# Minibinder design against an AraC-type ligand-binding domain

The target was an HTH AraC-type transcription regulator ligand-binding domain-containing protein from Streptosporangiales.

Target sequence: MSAGVSMARAADGRMTGMAVLIRTSDLPARNRHDAWRALVCDTLGPLDLRIDPDAPLRGEMELGQLGSVGVGRVRTSTPHSVHRTPGLIRRDNPDVYRVVLAVSGSPRISQDGRATQLRRDEFAIYDFTRPYELAYDGAVQLAVFSLPHDLLALPPGAMSELTALPITAETGAAALAAPLLPAPPGALPRRPGRRLDARPVREQRRSQVGVA

Starting binder: MTELERLAAARRRLYHLSKSAVDQFFDNPDDDEKAAEKLAEFVESFDQLLGVIYRYRKVEAAQ

All structures here were computer models of target and binder together, and all binding outcomes were predictions drawn from them rather than measurements.

## The two helices and their connecting loop

Trial 1 made the swap L14V in the binder's first helix, where leucine had rested against the target's F123. The result was a predicted gain, and the variant became the incumbent. Valine kept the F123 contact while the binder settled differently: its Y15 reached F123 and hydrogen-bonded to the target's D121. The shorter side chain may have let the helix sit more snugly.

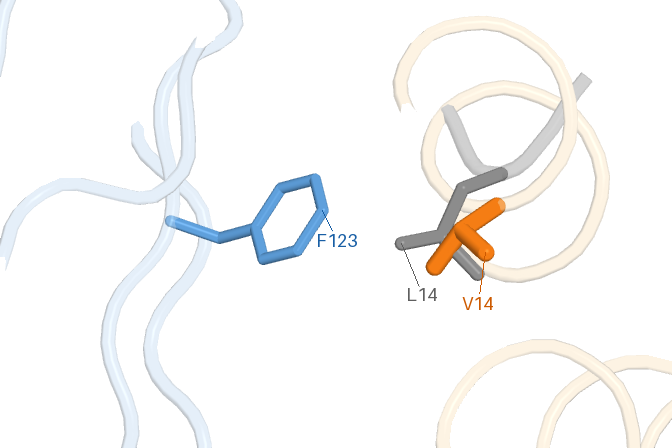
L14V beside target F123, with the old side chain in gray, the new one in orange and target residues in blue. Here and below, any dashes link polar atoms that lie close in one sampled model; only those that persist from model to model count as bonds in the text.

Trial 2 combined D23E, Y54N and R55A. D23 had formed a salt bridge with the target's R73, Y54 had lain against its L154 and A158, and R55 had no lasting partner. Predicted binding was about level, so the incumbent stayed. E23 only grazed R73, N54 retained L154, and A55 remained free. Neither the salt bridge nor the tyrosine ring seemed essential in that design, though the effects could have offset one another.

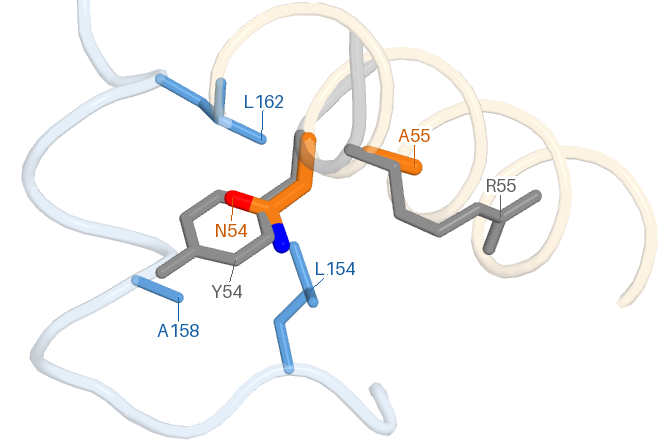
Y54N and R55A, with target L154, A158 and L162.

Trial 3 introduced R11Q, P29I and I53A. R11 had lain along target residues I167 to A169, the loop residue P29 had no steady contact, and I53 had touched the target's I167. By the model, this variant was more likely to bind, and it became the incumbent, carrying all three swaps forward along with L14V.

Q11 hydrogen-bonded to the target backbone at T168 and E170 and leaned on T171, which the binder's A8 now also reached. I29 found the target's M18, A53 just brushed L162, and V14 left F123. A glutamine amide suits exposed loop backbone, and isoleucine suits a methionine surface, but the credit could not be divided among the swaps.

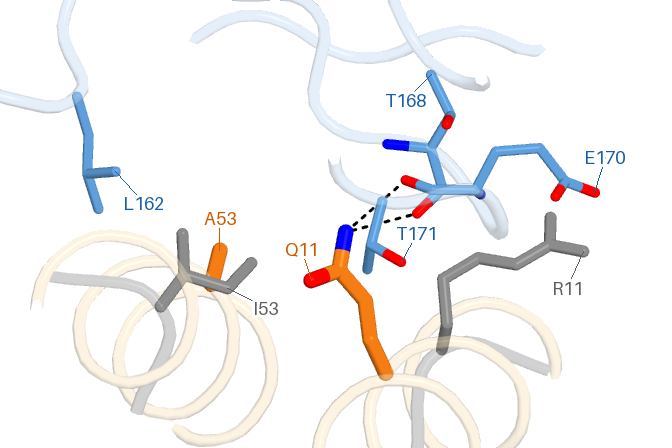
R11Q and I53A, with target L162, T168, E170 and T171.

Trial 4 tested D30N, at a binder loop position without a steady target contact. The prediction hardly moved, and the incumbent was kept. Asparagine found no partner either, which suggested that the charge here mattered little.

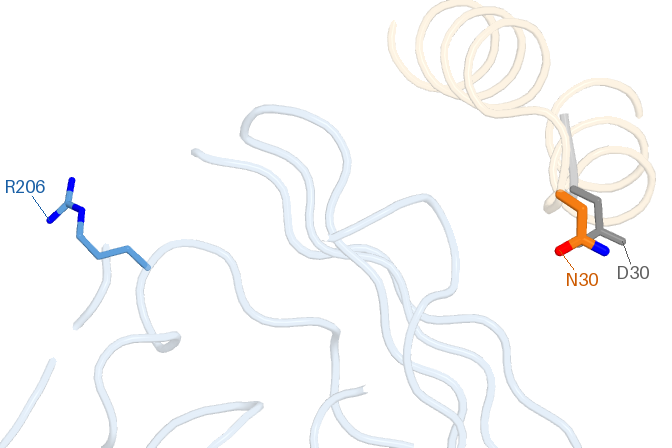
D30N, with target R206.

## Helix 2 and the surfaces along it

In trial 5, K58Y replaced a lysine that had formed a salt bridge with the target's E161. A large predicted loss followed. Tyrosine only skimmed the target's L180 and A183, and the binder moved enough that distant Q11 lost its backbone hydrogen bonds. The charge pair had probably helped hold this end of the helix in place, a job a neutral ring could not do.

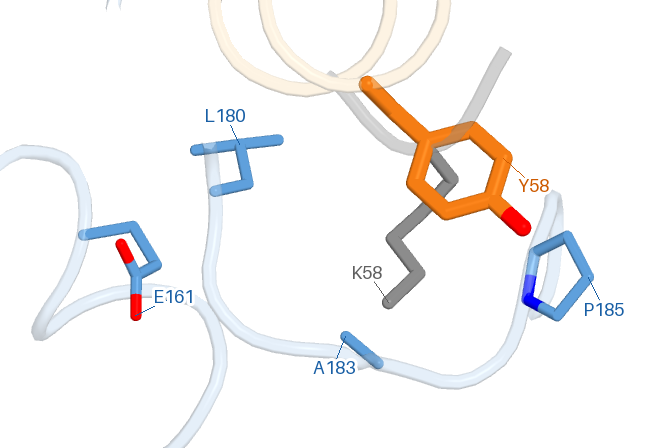
K58Y, with target E161, L180, A183 and P185.

Trial 6 brought together R12L, L39F and F46L. R12 had brushed the target's A169 and E170, L39 had nestled among L66, V69, V71 and F145, and F46 had met V99 and F123. The model made this variant far less likely to bind. L12 touched A169 and F39 kept the leucine's partners, while L46 left V99 and F123 for L152. Removing an aromatic ring from the hydrophobic center was a plausible cause, as was crowding at position 39.

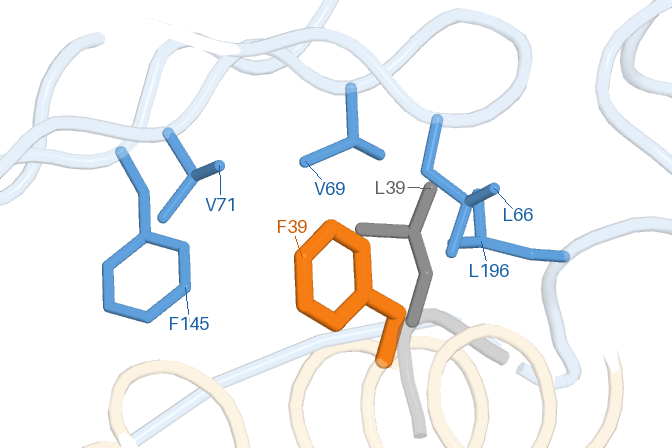
L39F, with target L66, V69, V71, F145 and L196.

Trial 7 paired Q11H with A36I and Y56S. Q11 had held the backbone of the target's T168 and E170, A36 had no regular partner, and Y56 had covered T171 and G172. Together they gave a large predicted loss. H11 bonded to the I167 backbone instead, I36 reached L66, and S56 bonded to the backbone of T171, A174 and A175. These new contacts apparently did not make up for the rearrangement, in which the binder's Y15 lost its hold on the D121 backbone and F123.

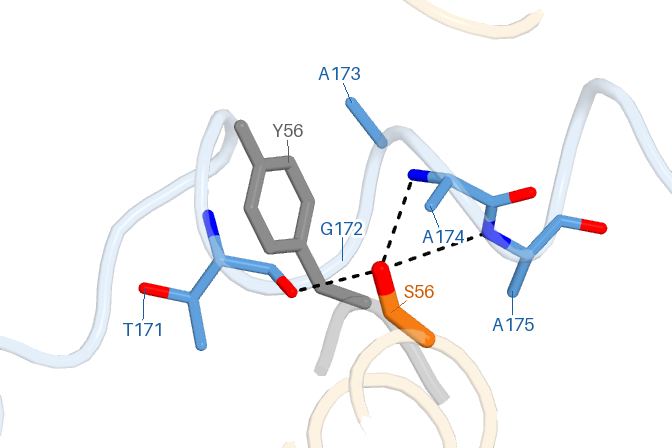
Y56S, with target residues T171 to A175.

## Around D121, M18 and the T168 loop

Trial 8 changed only Y15, to asparagine (Y15N). The tyrosine had hydrogen-bonded to the target's D121 backbone while lying against F123, T168 and A169. The variant was much less likely to bind, by the model. Asparagine preserved the backbone bond but touched only D121. The ring's reach from F123 to the T168 loop therefore seemed to matter beyond the hydrogen bond itself.

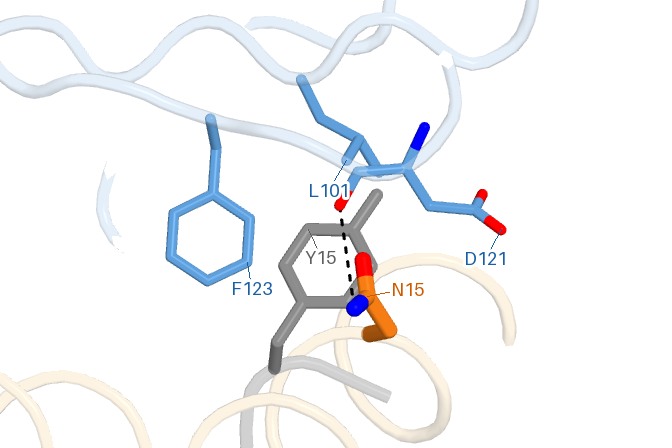
Y15N, with target L101, D121 and F123.

Trial 9 tried I29L, where isoleucine had leaned on the target's M18. There was no clear predicted change, and I29 stayed. Leucine made the same contact, so this spot appeared indifferent to where the side chain branched.

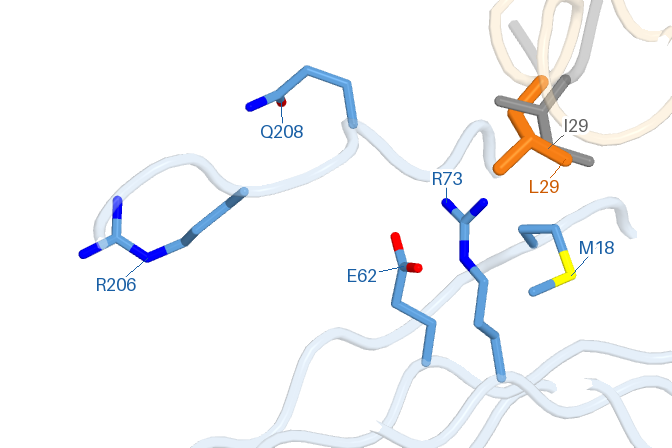
I29L, with target M18, E62, R73, R206 and Q208.

Trial 10 combined Q11Y, D47F and L50H. Q11 had gripped the target's T168 to T171 stretch, D47 had touched L152 and bonded to the A153 backbone, and L50 had sat among I125, M159 and L162. The predicted loss was large. The model could not place this binder reliably, so no new contacts could be read. Losing polar anchors while putting histidine in a greasy pocket offered only a tentative explanation.

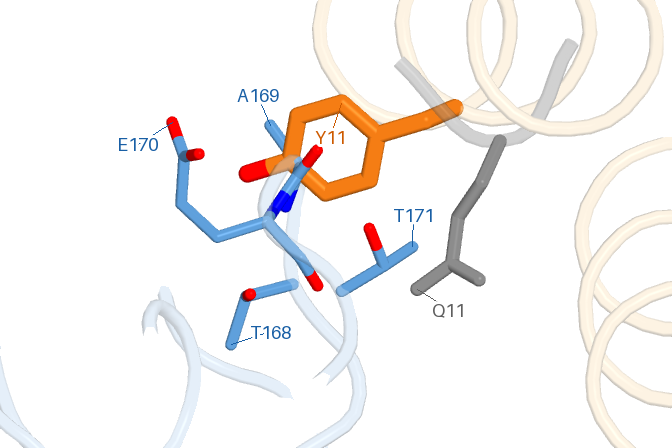
Q11Y laid onto the earlier design's pose, with target T168, A169, E170 and T171.

## The surface between F123 and I167

Trial 11 made R12T, A36G and F46Y. R12 had only skirted the target's A169 and E170, A36 had been free, and F46 had rested on V99 and F123. The outcome was a steep predicted loss. T12 and G36 had no steady partners, whereas Y46 kept the old ones, added I125 and I167, and bonded to the I125 backbone. Those additions did not explain the result. Glycine may have weakened the helix, or the hydroxyl may have displaced the binder.

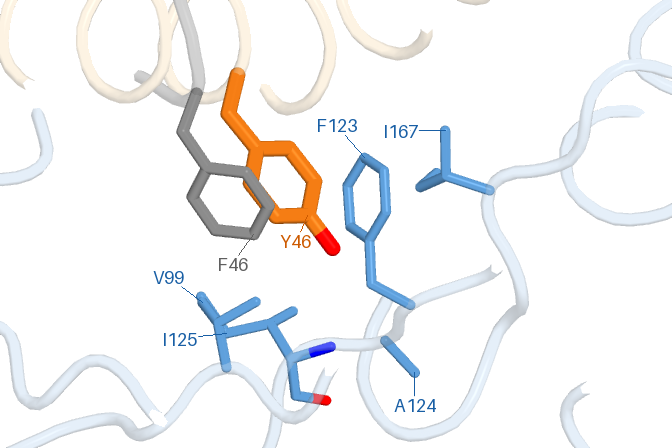
F46Y, with target V99, F123, A124, I125 and I167.

Trial 12 joined D30N, K34I and A53I. Neither D30 nor K34 had held the target, and A53 had lightly touched its L162. By the model, binding became far less likely. N30 and I34 stayed free, while the restored I53 met I167 and L176, and the binder's Q11 lost E170 and T171. Since D30N had been neutral alone, suspicion fell on extra bulk at 53 or an exposed isoleucine at 34.

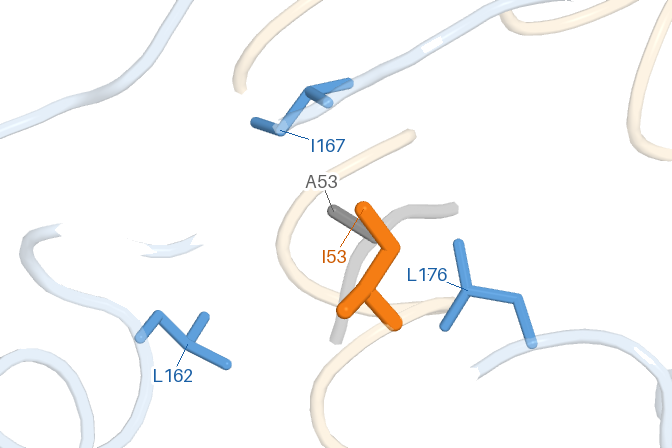
A53I, with target L162, I167 and L176.

Trial 13 returned to the tyrosine spanning the target's D121, F123, T168 and A169, with Y15H. This produced a large predicted loss. Histidine hydrogen-bonded to D121 but reached none of the other partners, and the binder's Q11 lost its bonds to T168 and E170. A smaller, more polar ring seemed unable to span the same surface.

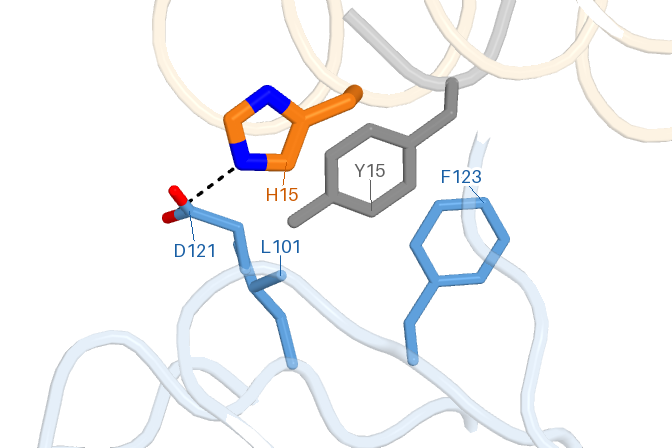
Y15H, with target L101, D121 and F123.

Trial 14 put lysine in place of that same bridging tyrosine (Y15K). The model rated the variant much less likely to bind. Lysine made only glancing contact with the target's D121 and F123, and formed no salt bridge despite the nearby acid. Taken with asparagine and histidine, this pointed to a need for a broad aromatic face.

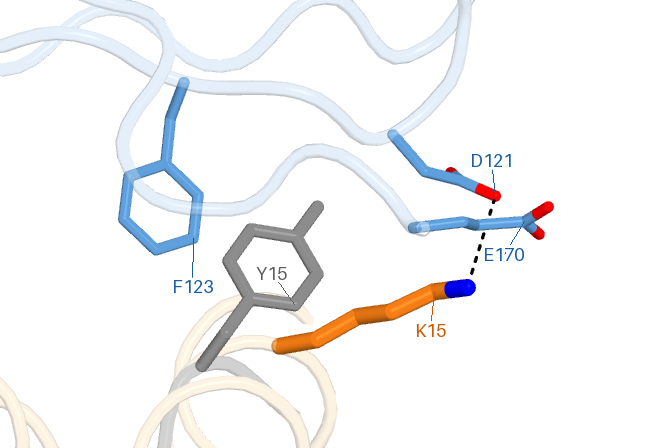
Y15K, with target D121, F123 and E170.

Trial 15 tested A53L alone, enlarging the alanine that had just reached the target's L162. A large predicted loss resulted. Leucine touched I167, but the binder's A8 and Q11 came away from T171, and Q11 lost its E170 bond. Isoleucine had been accompanied by the same changes in trial 12, suggesting that bulk here disturbed the fit between the target loop and helix 1.

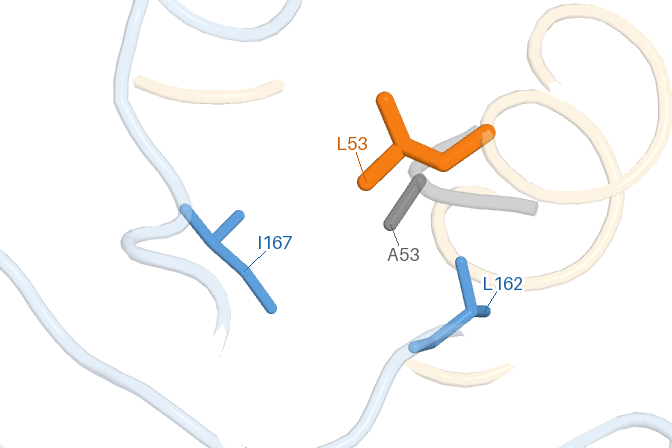
A53L, with target L162 and I167.

## Charged edges and the strand face

Trial 16 combined K19D, D47E and K58Q. K19 had lain against the target's L101 and formed a salt bridge with D121, D47 had held L152 and A153, and K58 had paired with E161. The variant showed a heavy predicted loss. E47 reproduced the aspartate's contacts, but D19 lost touch with the target and Q58 only brushed E161. The missing salt bridges, and possible repulsion between D19 and D121, were the likeliest reasons.

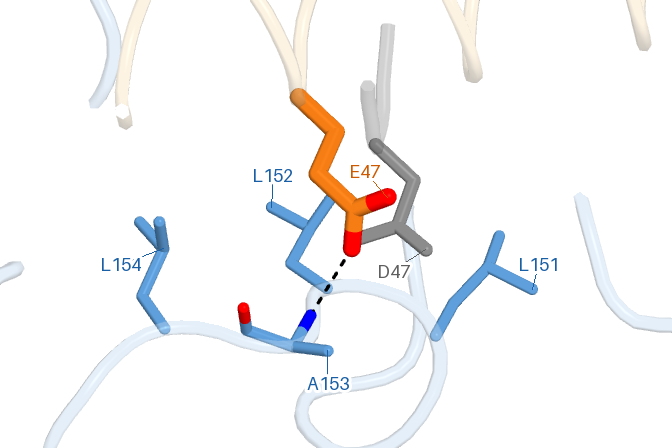
D47E, with target L151, L152, A153 and L154.

Trial 17 made K19I, I29A and D32E. K19 had engaged the target's L101 and D121, I29 had touched M18, and D32 had no steady partner in the incumbent. Binding was far less likely, by the model. I19 kept L101 but could not pair with D121, A29 fell short of M18, and E32 only grazed T16. Either the lost charge pair or the lost loop contact could have been responsible.

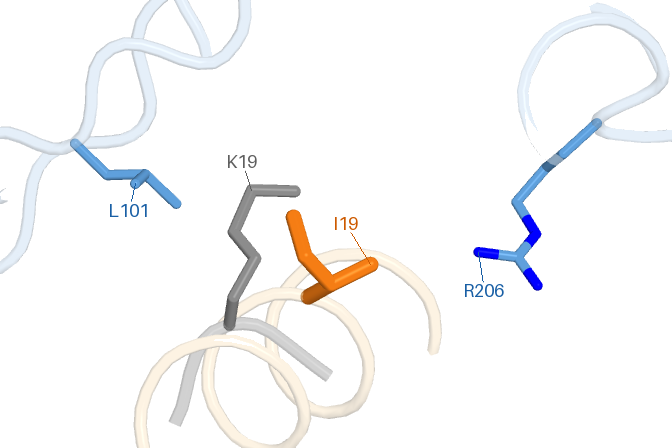
K19I, with target L101 and R206.

Trial 18 introduced V22D, I29Y and L49F. V22 had sat against the target's F123 and F145, I29 against M18, and L49 against I167. The combination brought a large predicted loss. D22 left the aromatic pair for a salt bridge with R73, Y29 found no steady partner, and F49 stayed on I167. The new charge pair was probably a poor trade for hydrophobic contact, though no swap was tested alone.

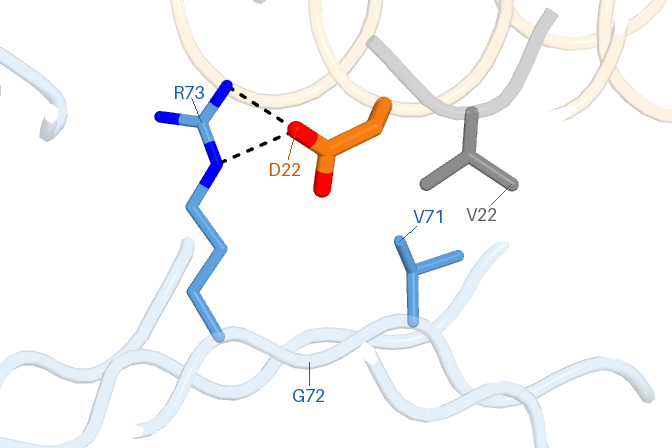
V22D, I29Y and L49F were made together, and V22D is shown with target V71, G72 and R73.

## The whole interface

The best design overall was that of trial 3, carrying R11Q, L14V, P29I and I53A. Its interface was modeled with confidence, and it showed a large predicted gain over the starting binder.

Final binder: MTELERLAAAQRRVYHLSKSAVDQFFDNIDDDEKAAEKLAEFVESFDQLLGVAYRYRKVEAAQ

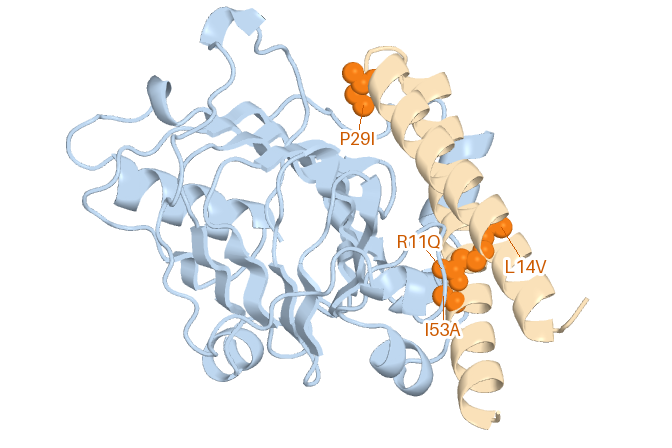
The final complex, with the target in pale blue, the binder in pale orange and the side chains changed from the start as orange spheres.

The predictions favored a hydrophobic center. Binder residues V22, F42 and F46 covered the target's surface of V99, F123 and F145, while F25, F26 and L39 extended the contact toward L66 and V71, and L50 fitted against I125, M159 and L162. F25, F26 and F42 were never varied, so their importance rested on modeled contacts alone.

The clearest preferences came from single swaps: tyrosine at binder position 15 to span D121, F123 and the T168 loop, a small alanine at 53, lysine rather than tyrosine at 58 opposite E161, and valine over leucine at 14. Isoleucine or leucine served equally well at 29, against M18. Combined swaps gave weaker support for lysine at 19 opposite D121 and glutamine at 11 against the backbone of T168 and E170. Q11's hold on E170 or T171 slipped in every large predicted loss with a readable model, even when the swap lay far away.

The predictions argued against smaller or charged replacements for Y15 and bulk at 53, and more tentatively against removing the lysine salt bridges or putting polar groups in the hydrophobic center. They also gave little reason to add contacts at the cost of the fit between helix 1 and the target's T168 to T171 loop.